# Mutating a minibinder against a bacterial HicB family protein

The target is a bacterial HicB family protein, or possibly one domain of it: MMKYKGYVGVAQYDSEAEILHGEVMNIKDVVTFQATSVEELRIAFQESVDDYLDFCAERGEEPSKPYSGQLTLRISPENHQLITIAAYKAGKSLNQWIAEHIQQDAEKEVGTLI

The starting minibinder: SKIRSFEIEIRQTGKTVFVRIIVEGKPYFYHAKLGGKLIVKARDGSLKPIPVESVESLNKKLIEFLRSQ

Predicted complex (target, then binder):
Amino acid sequence: MMKYKGYVGVAQYDSEAEILHGEVMNIKDVVTFQATSVEELRIAFQESVDDYLDFCAERGEEPSKPYSGQLTLRISPENHQLITIAAYKAGKSLNQWIAEHIQQDAEKEVGTLI
Amino acid sequence: SKIRSFEIEIRQTGKTVFVRIIVEGKPYFYHAKLGGKLIVKARDGSLKPIPVESVESLNKKLIEFLRSQ
Repeated sequence: MMKYKGYVGVAQYDSEAEILHGEVMNIKDVVTFQATSVEELRIAFQESVDDYLDFCAERGEEPSKPYSGQLTLRISPENHQLITIAAYKAGKSLNQWIAEHIQQDAEKEVGTLI
Repeated sequence: SKIRSFEIEIRQTGKTVFVRIIVEGKPYFYHAKLGGKLIVKARDGSLKPIPVESVESLNKKLIEFLRSQ
């Protein structure tokens, strides 16, 4: 696990491609890099983060930050009551119930492309 | 089903090639070197290397790859 400018990078060896393939973790955007050695991997990670930030700044776009897992949700009073009852019937806290259902729906919709 | 829309933006600085691909509204960012490979993930989850020989050839290969998904 590598850290640079608040971003976290992880990598795995891919034997088919004979390369270390890296990804920046826990951010909205998909940011990848690759290298043929551990020393090069660290450099590639830092360069990929710098290039990503420069690209965002050049376009006037806010770069994605690592997700905290916390968010604010605004829903109708009717839906708030409904999910509260649903969580109670399931024997779960409201937060637990919401987190599980959001994960299930998100996994159905999110592709594994690229 | 097949990918319906995508956009590709490639920037070169020296030997470094930076790529942004937007697939159905979701952005993907890649950092690679000329003469190396850019690793993309296919719909089936497998990793596919794409040679980075020039910006023009990379763009063409990325279009072909995305259309095959």

All structures and effects described here come from computation, and none has been measured in the laboratory.

## Round 1

Problem: What comes of mutating binder Phe18 to Tyr?

Solution: The variant performs about the same in silico, so the starting design remains the baseline, the best design so far. Phe18, on strand 2, rests against target Asp51, Tyr52 and Phe55. The variant cannot be placed reliably, leaving the hydroxyl's role unknown.

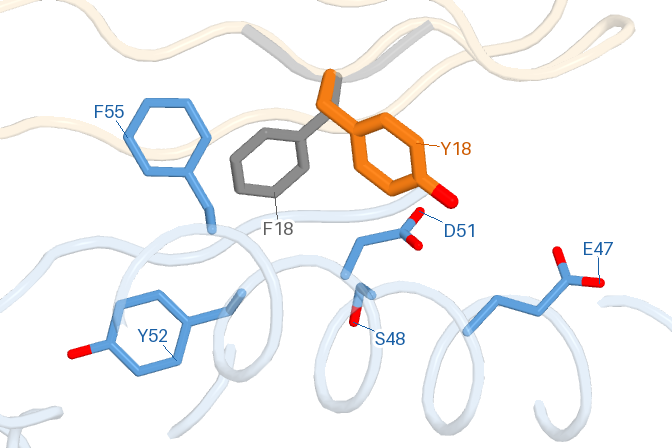
Phe18 to Tyr, overlaid on the earlier pose, with the old side chain gray, the new one orange, and target residues including Asp51, Tyr52 and Phe55 blue. Only one of the repeated predictions is pictured each time, with dashes for its possible hydrogen bonds; the text follows the consensus of the predictions, so the two can differ.

## Round 2

Problem: How does binder Lys41 to Ile fare?

Solution: It far outperforms the baseline in silico and replaces it. On strand 4, lysine lies against target Ile114, whereas isoleucine grazes target Val30 and Thr32. An uncharged, strand-favoring residue may suit this spot, though such light contact hardly explains the gain. Elsewhere, binder His31 gains target Phe33, and binder Phe18 trades target Tyr52 and Phe55 for Glu47.

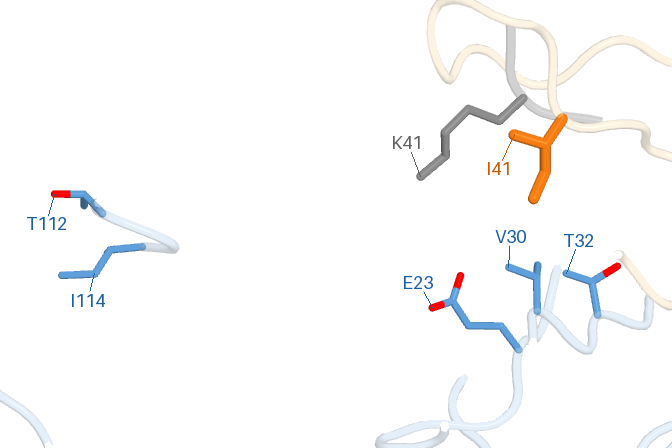
Lys41 to Ile, with target Val30, Thr32 and Ile114.

## Round 3

Problem: What does binder Arg20 to Lys do?

Solution: Binding becomes less likely, by the model, so arginine stays. Both residues reach from strand 2 to target Phe55 and sit near the like-charged Arg59. Lysine lacks the salt bridge to target Glu61, which probably offsets that repulsion.

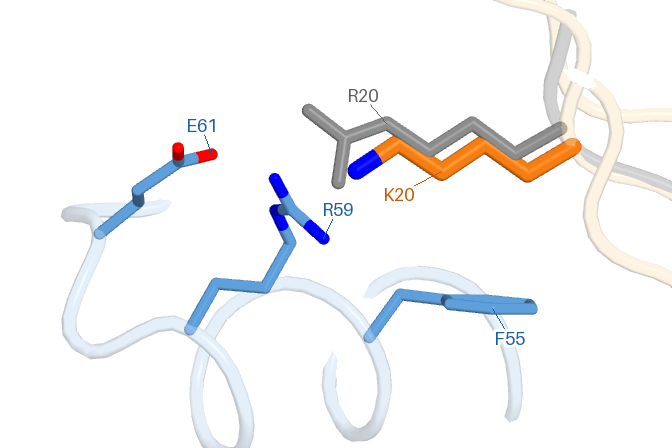
Arg20 to Lys, with target Phe55, Arg59 and Glu61.

## Round 4

Problem: What follows from binder Ala32 to Leu?

Solution: The design underperforms badly in silico and is dropped. Alanine, on strand 3, just brushes target Gln34, and the variant has no dependable bound structure. There may be too little room for leucine.

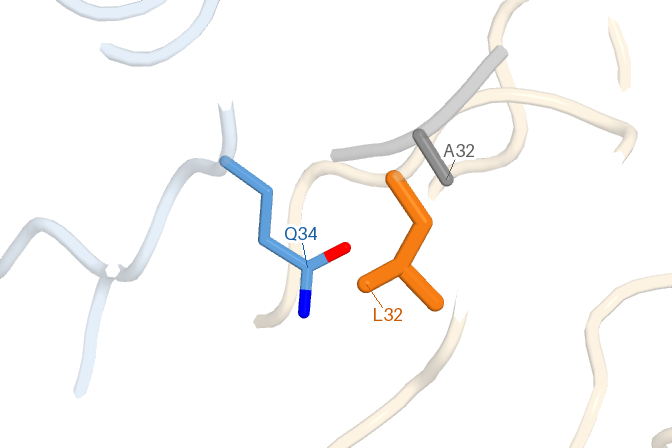
Ala32 to Leu, with target Gln34.

## Round 5

Problem: How does the design respond to binder Phe29 to Ser?

Solution: It is less likely to bind, by the model, and phenylalanine stays. Serine preserves the backbone hydrogen bonds pairing strand 3 with target Val30 and Thr32, but loses the ring's contacts with target Asp29, Tyr52 and Phe55. Covering those aromatics appears to matter.

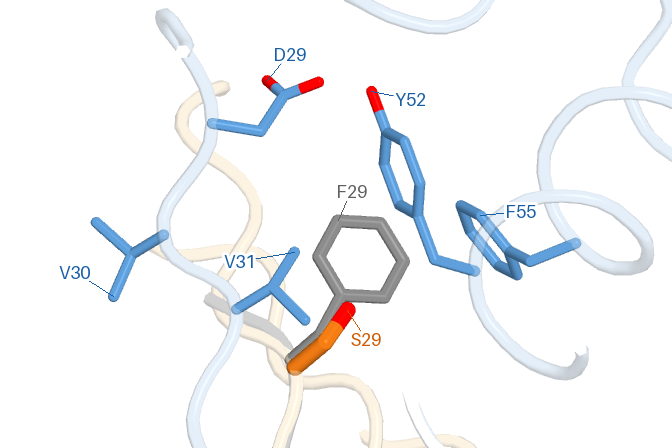
Phe29 to Ser, with target Val31, Tyr52 and Phe55.

## Round 6

Problem: What about binder Phe29 to Pro?

Solution: Proline underperforms by a wide margin in silico and is discarded. No trustworthy pose emerges. Lacking an amide hydrogen, proline probably disrupts the backbone pairing that Phe29 makes with target Val30 and Thr32.

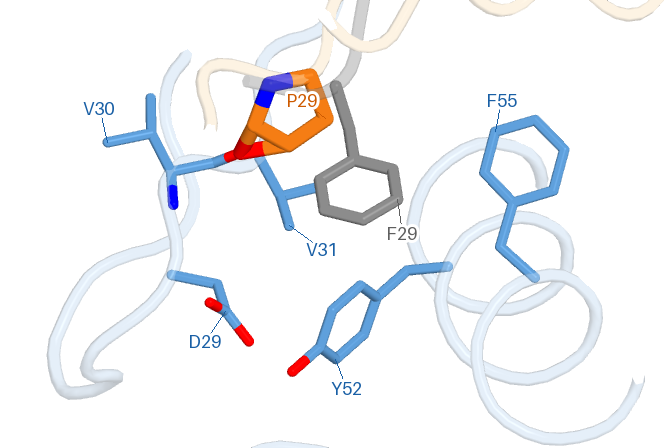
Phe29 to Pro, with target Val30, Tyr52 and Phe55.

## Round 7

Problem: What is the effect of binder Leu38 to Arg?

Solution: By the model, the variant is far less likely to bind, so the baseline stands. Leu38, on strand 4, only skims target Gln34, and the variant's placement is uncertain. Leucine may mainly support the binder's own fold, which a charge could disturb.

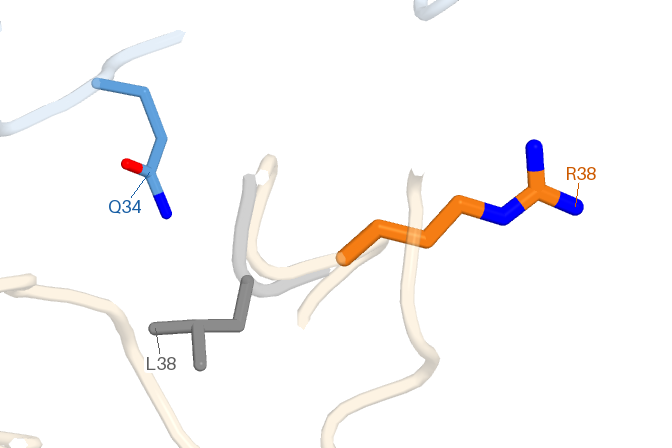
Leu38 to Arg, overlaid on the earlier pose, with target Gln34.

## Round 8

Problem: How does binder Ile41 to Thr compare?

Solution: It underperforms in silico, and isoleucine remains. The light touch on target Val30 and Thr32 gives way to no lasting contact. Both residues are beta-branched, so isoleucine's larger nonpolar surface may make the difference.

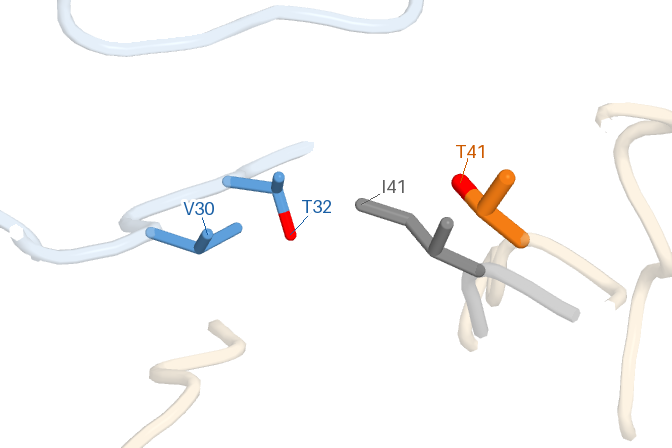
Ile41 to Thr, with target Val30 and Thr32.

## Round 9

Problem: What happens with binder Leu47 to Ile?

Solution: The model makes binding far less likely, so leucine is retained. Leu47, on strand 5, leans on target His21, while the variant finds no reliable position. Side-chain shape may matter, but the contacts do not explain so large a loss.

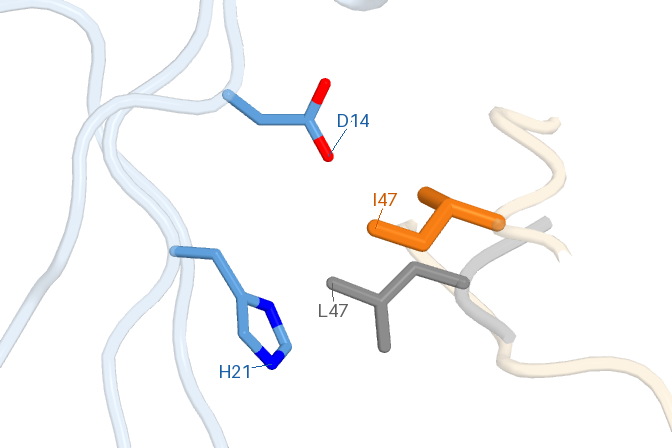
Leu47 to Ile, with target Asp14 and His21.

## Round 10

Problem: What does binder Phe18 to Ser change?

Solution: The variant underperforms in silico and is set aside. The ring lies against target Glu47 and Asp51. Serine hydrogen-bonds to Asp51 and touches target Phe55 but leaves Glu47, while binder His31 loses target Phe33. The new bond apparently cannot replace an aromatic ring's bulk.

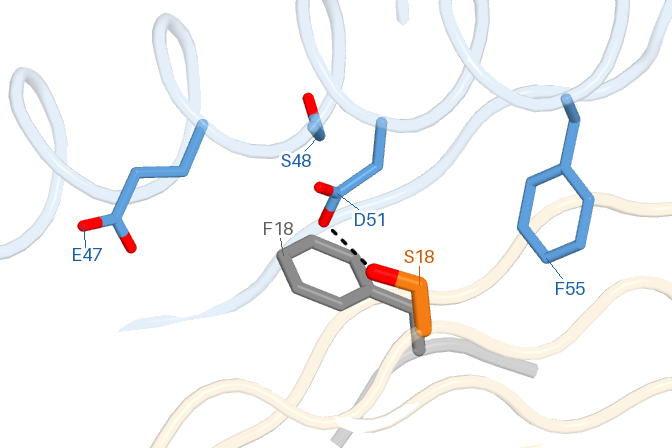
Phe18 to Ser, with target Glu47, Asp51 and Phe55.

## Round 11

Problem: What comes of binder Ile39 to Leu?

Solution: This design is far more likely to bind, by the model, and becomes the baseline. Isoleucine, on strand 4, contacts target Ile19, His21 and Gln34. Leucine keeps Ile19 and His21, adds target Asp14 and Ala17, and forms a backbone hydrogen bond to Gln34. Branching farther from the backbone seems to fit this patch better.

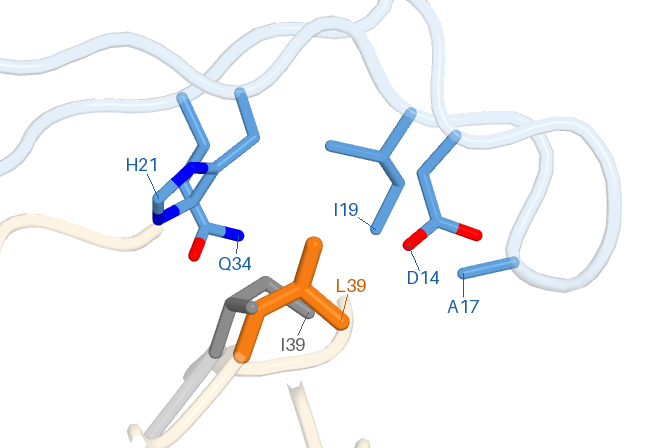
Ile39 to Leu, with target Asp14, Ala17, Ile19, His21 and Gln34.

## Round 12

Problem: How does binder Leu39 to Tyr fare?

Solution: It underperforms heavily in silico, so leucine stays. Tyrosine touches target Ala17, Ile19 and Gln34 but loses Asp14 and His21. Backbone hydrogen bonds from binder positions 37 and 39 to Gln34 also vanish, suggesting the ring is too bulky.

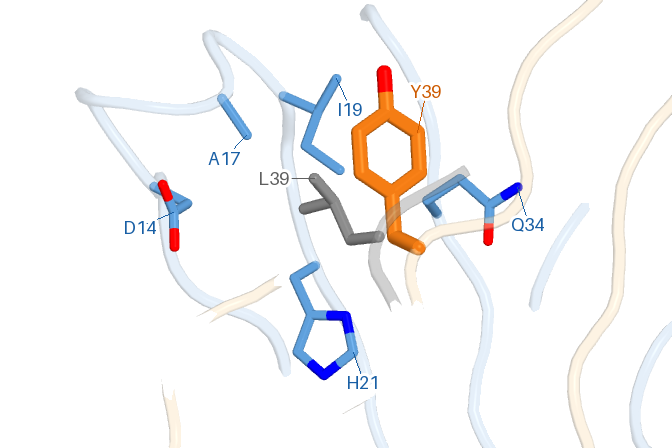
Leu39 to Tyr, with target Ala17, Ile19, His21 and Gln34.

## Round 13

Problem: What results from binder Tyr30 to His?

Solution: By the model, binding is less likely, and tyrosine is kept. Tyr30, on strand 3, scarcely meets target Thr32, whereas histidine presses against it and hydrogen-bonds to it. These added contacts leave the decline unexplained.

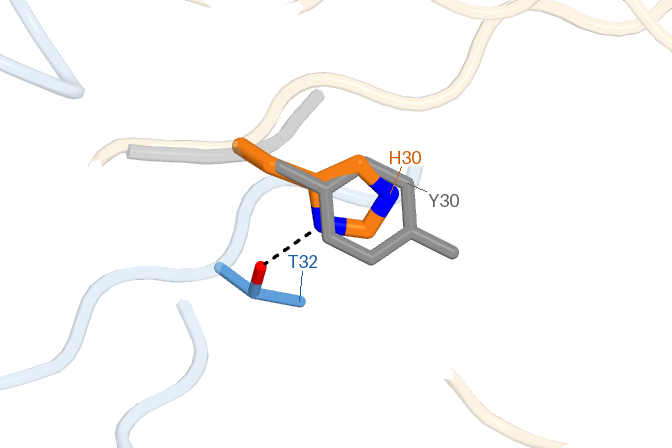
Tyr30 to His, with target Thr32.

## Round 14

Problem: What happens with binder Phe29 to Ile?

Solution: Isoleucine outperforms phenylalanine in silico and is carried forward. It keeps the strand pairing and the contacts with target Val31, Tyr52 and Phe55, and adds Asp51. Binder Pro27 gains a backbone hydrogen bond with target Val30, and binder Glu7 a salt bridge with target Arg59. A beta-branched hydrophobe may steady the strand while still covering the aromatics.

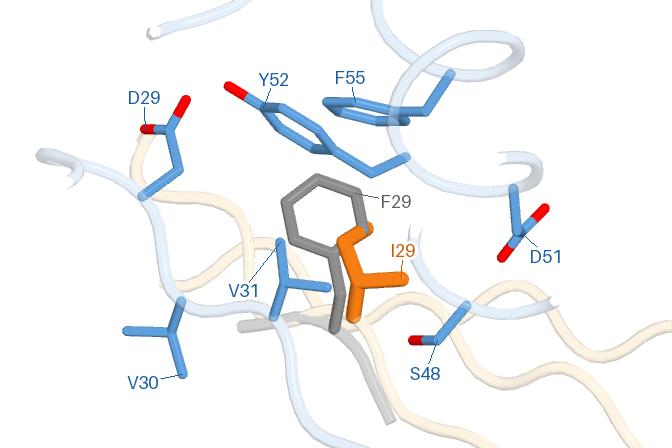
Phe29 to Ile, with target Val31, Asp51, Tyr52 and Phe55.

## Round 15

Problem: What is the effect of binder Ile22 to Tyr?

Solution: The variant is far less likely to bind, by the model, and is rejected. Both residues reach from strand 2 to target Phe55 and Arg59, and tyrosine adds a hydrogen bond to Arg59. However, binder Glu7 loses its bridge to Arg59 and binder Pro27 its bond to target Val30, perhaps through crowding.

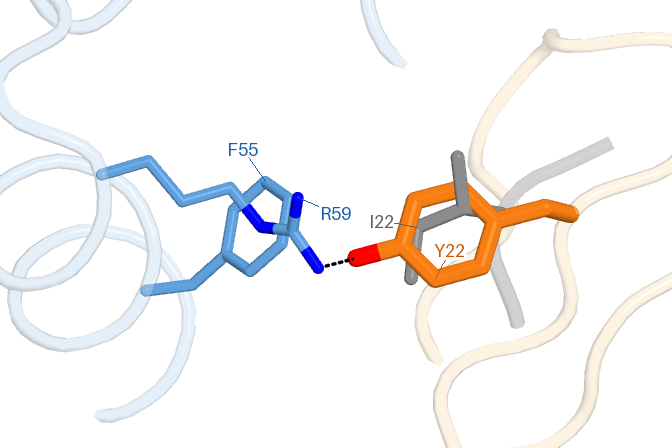
Ile22 to Tyr, with target Phe55 and Arg59.

## Round 16

Problem: How does binder His31 to Arg compare?

Solution: It roughly ties in silico, leaving the baseline unchanged. Either side chain on strand 3 lies against target Ala44 and Glu47. The hydrogen bond to Glu47 becomes a salt bridge, without evident benefit.

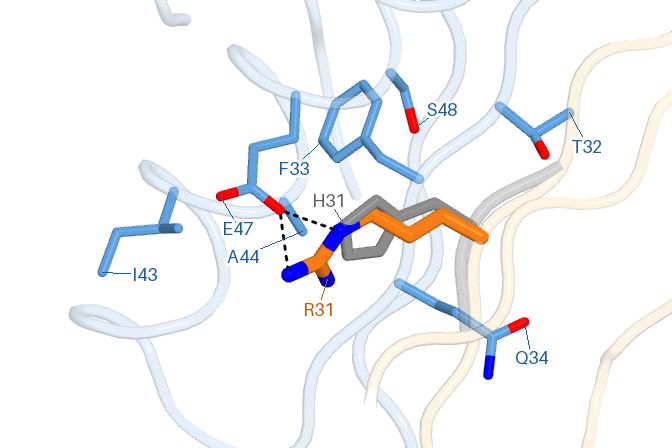
His31 to Arg, with target Ala44 and Glu47.

## Round 17

Problem: What does binder Arg20 to Lys do on the current baseline?

Solution: It underperforms severely in silico and is dropped. Arginine now forms salt bridges with target Asp51 and Glu58, while lysine keeps only the contact with Phe55. Arginine's broad charged tip probably spans these acids as lysine's cannot, which may explain the steeper loss than in round 3.

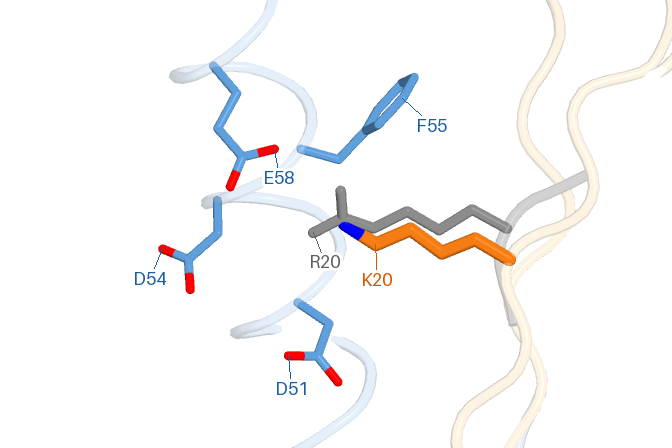
Arg20 to Lys, with target Asp51, Phe55 and Glu58.

## Round 18

Problem: What follows from binder Arg20 to Pro?

Solution: Binding is far less likely, by the model, so arginine remains. Proline still touches target Phe55 but forfeits the bridges to Asp51 and Glu58, and may also distort strand 2. Binder Arg11 switches from target Asp51 to Glu58, apparently without compensating.

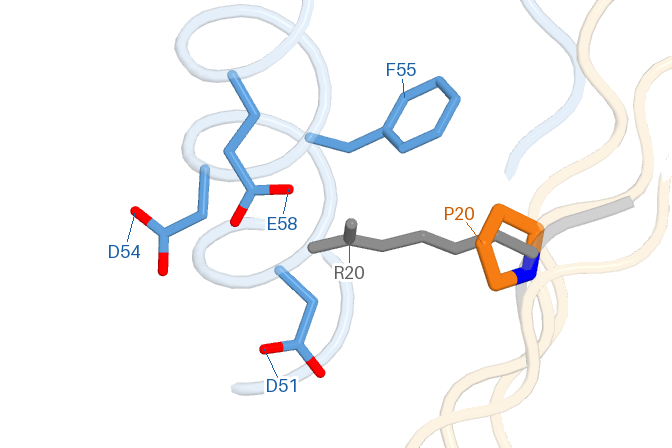
Arg20 to Pro, with target Asp51, Phe55 and Glu58.

## Round 19

Problem: What comes of binder Pro27 to Arg?

Solution: The variant is about as likely to bind, by the model, and is not adopted. On strand 3, arginine keeps proline's contacts with target Asp29, Val30 and Phe55, and its additions include salt bridges with Asp29 and Glu61. Binder Arg11 and Ile29 lose target Asp51, possibly cancelling the benefit.

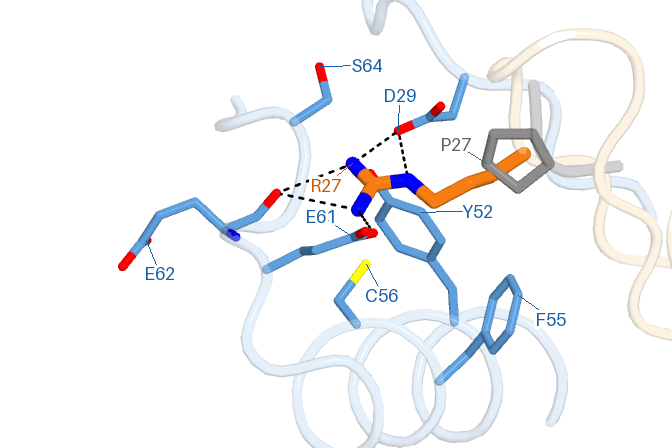
Pro27 to Arg, with target Asp29, Phe55 and Glu61.

## The resulting design

The best design combines Lys41 to Ile, Ile39 to Leu and Phe29 to Ile. It far outperforms the start in silico, and its interface is predicted with confidence.

Its sequence: SKIRSFEIEIRQTGKTVFVRIIVEGKPYIYHAKLGGKLLVIARDGSLKPIPVESVESLNKKLIEFLRSQ

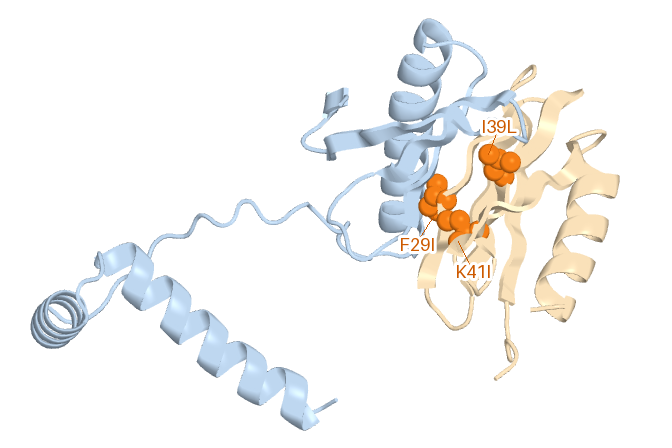
The whole complex, with the target pale blue, the binder pale orange and the side chains that differ from the start as orange spheres.

## What this target wants from a binder

The predictions favor a binder strand that pairs with target Val30 and Thr32, flanked by well-fitted hydrophobic side chains. Binder Ile29 covers target Val31, Tyr52 and Phe55, while binder Leu39 fits against target Asp14, Ala17, Ile19 and His21. Isoleucine is preferred at binder position 41, leucine at 47 and an aromatic ring at 18. Facing the target's acidic helix, they favor arginine at binder position 20, bridging target Asp51 and Glu58.

In the binder, the predictions disfavor proline at 20 or 29, serine at 18 or 29, lysine at 20, histidine at 30, arginine at 38, and extra bulk at 22, 32 or 39. Leucine and isoleucine are not interchangeable here, and an added hydrogen bond or salt bridge does not by itself improve predicted binding.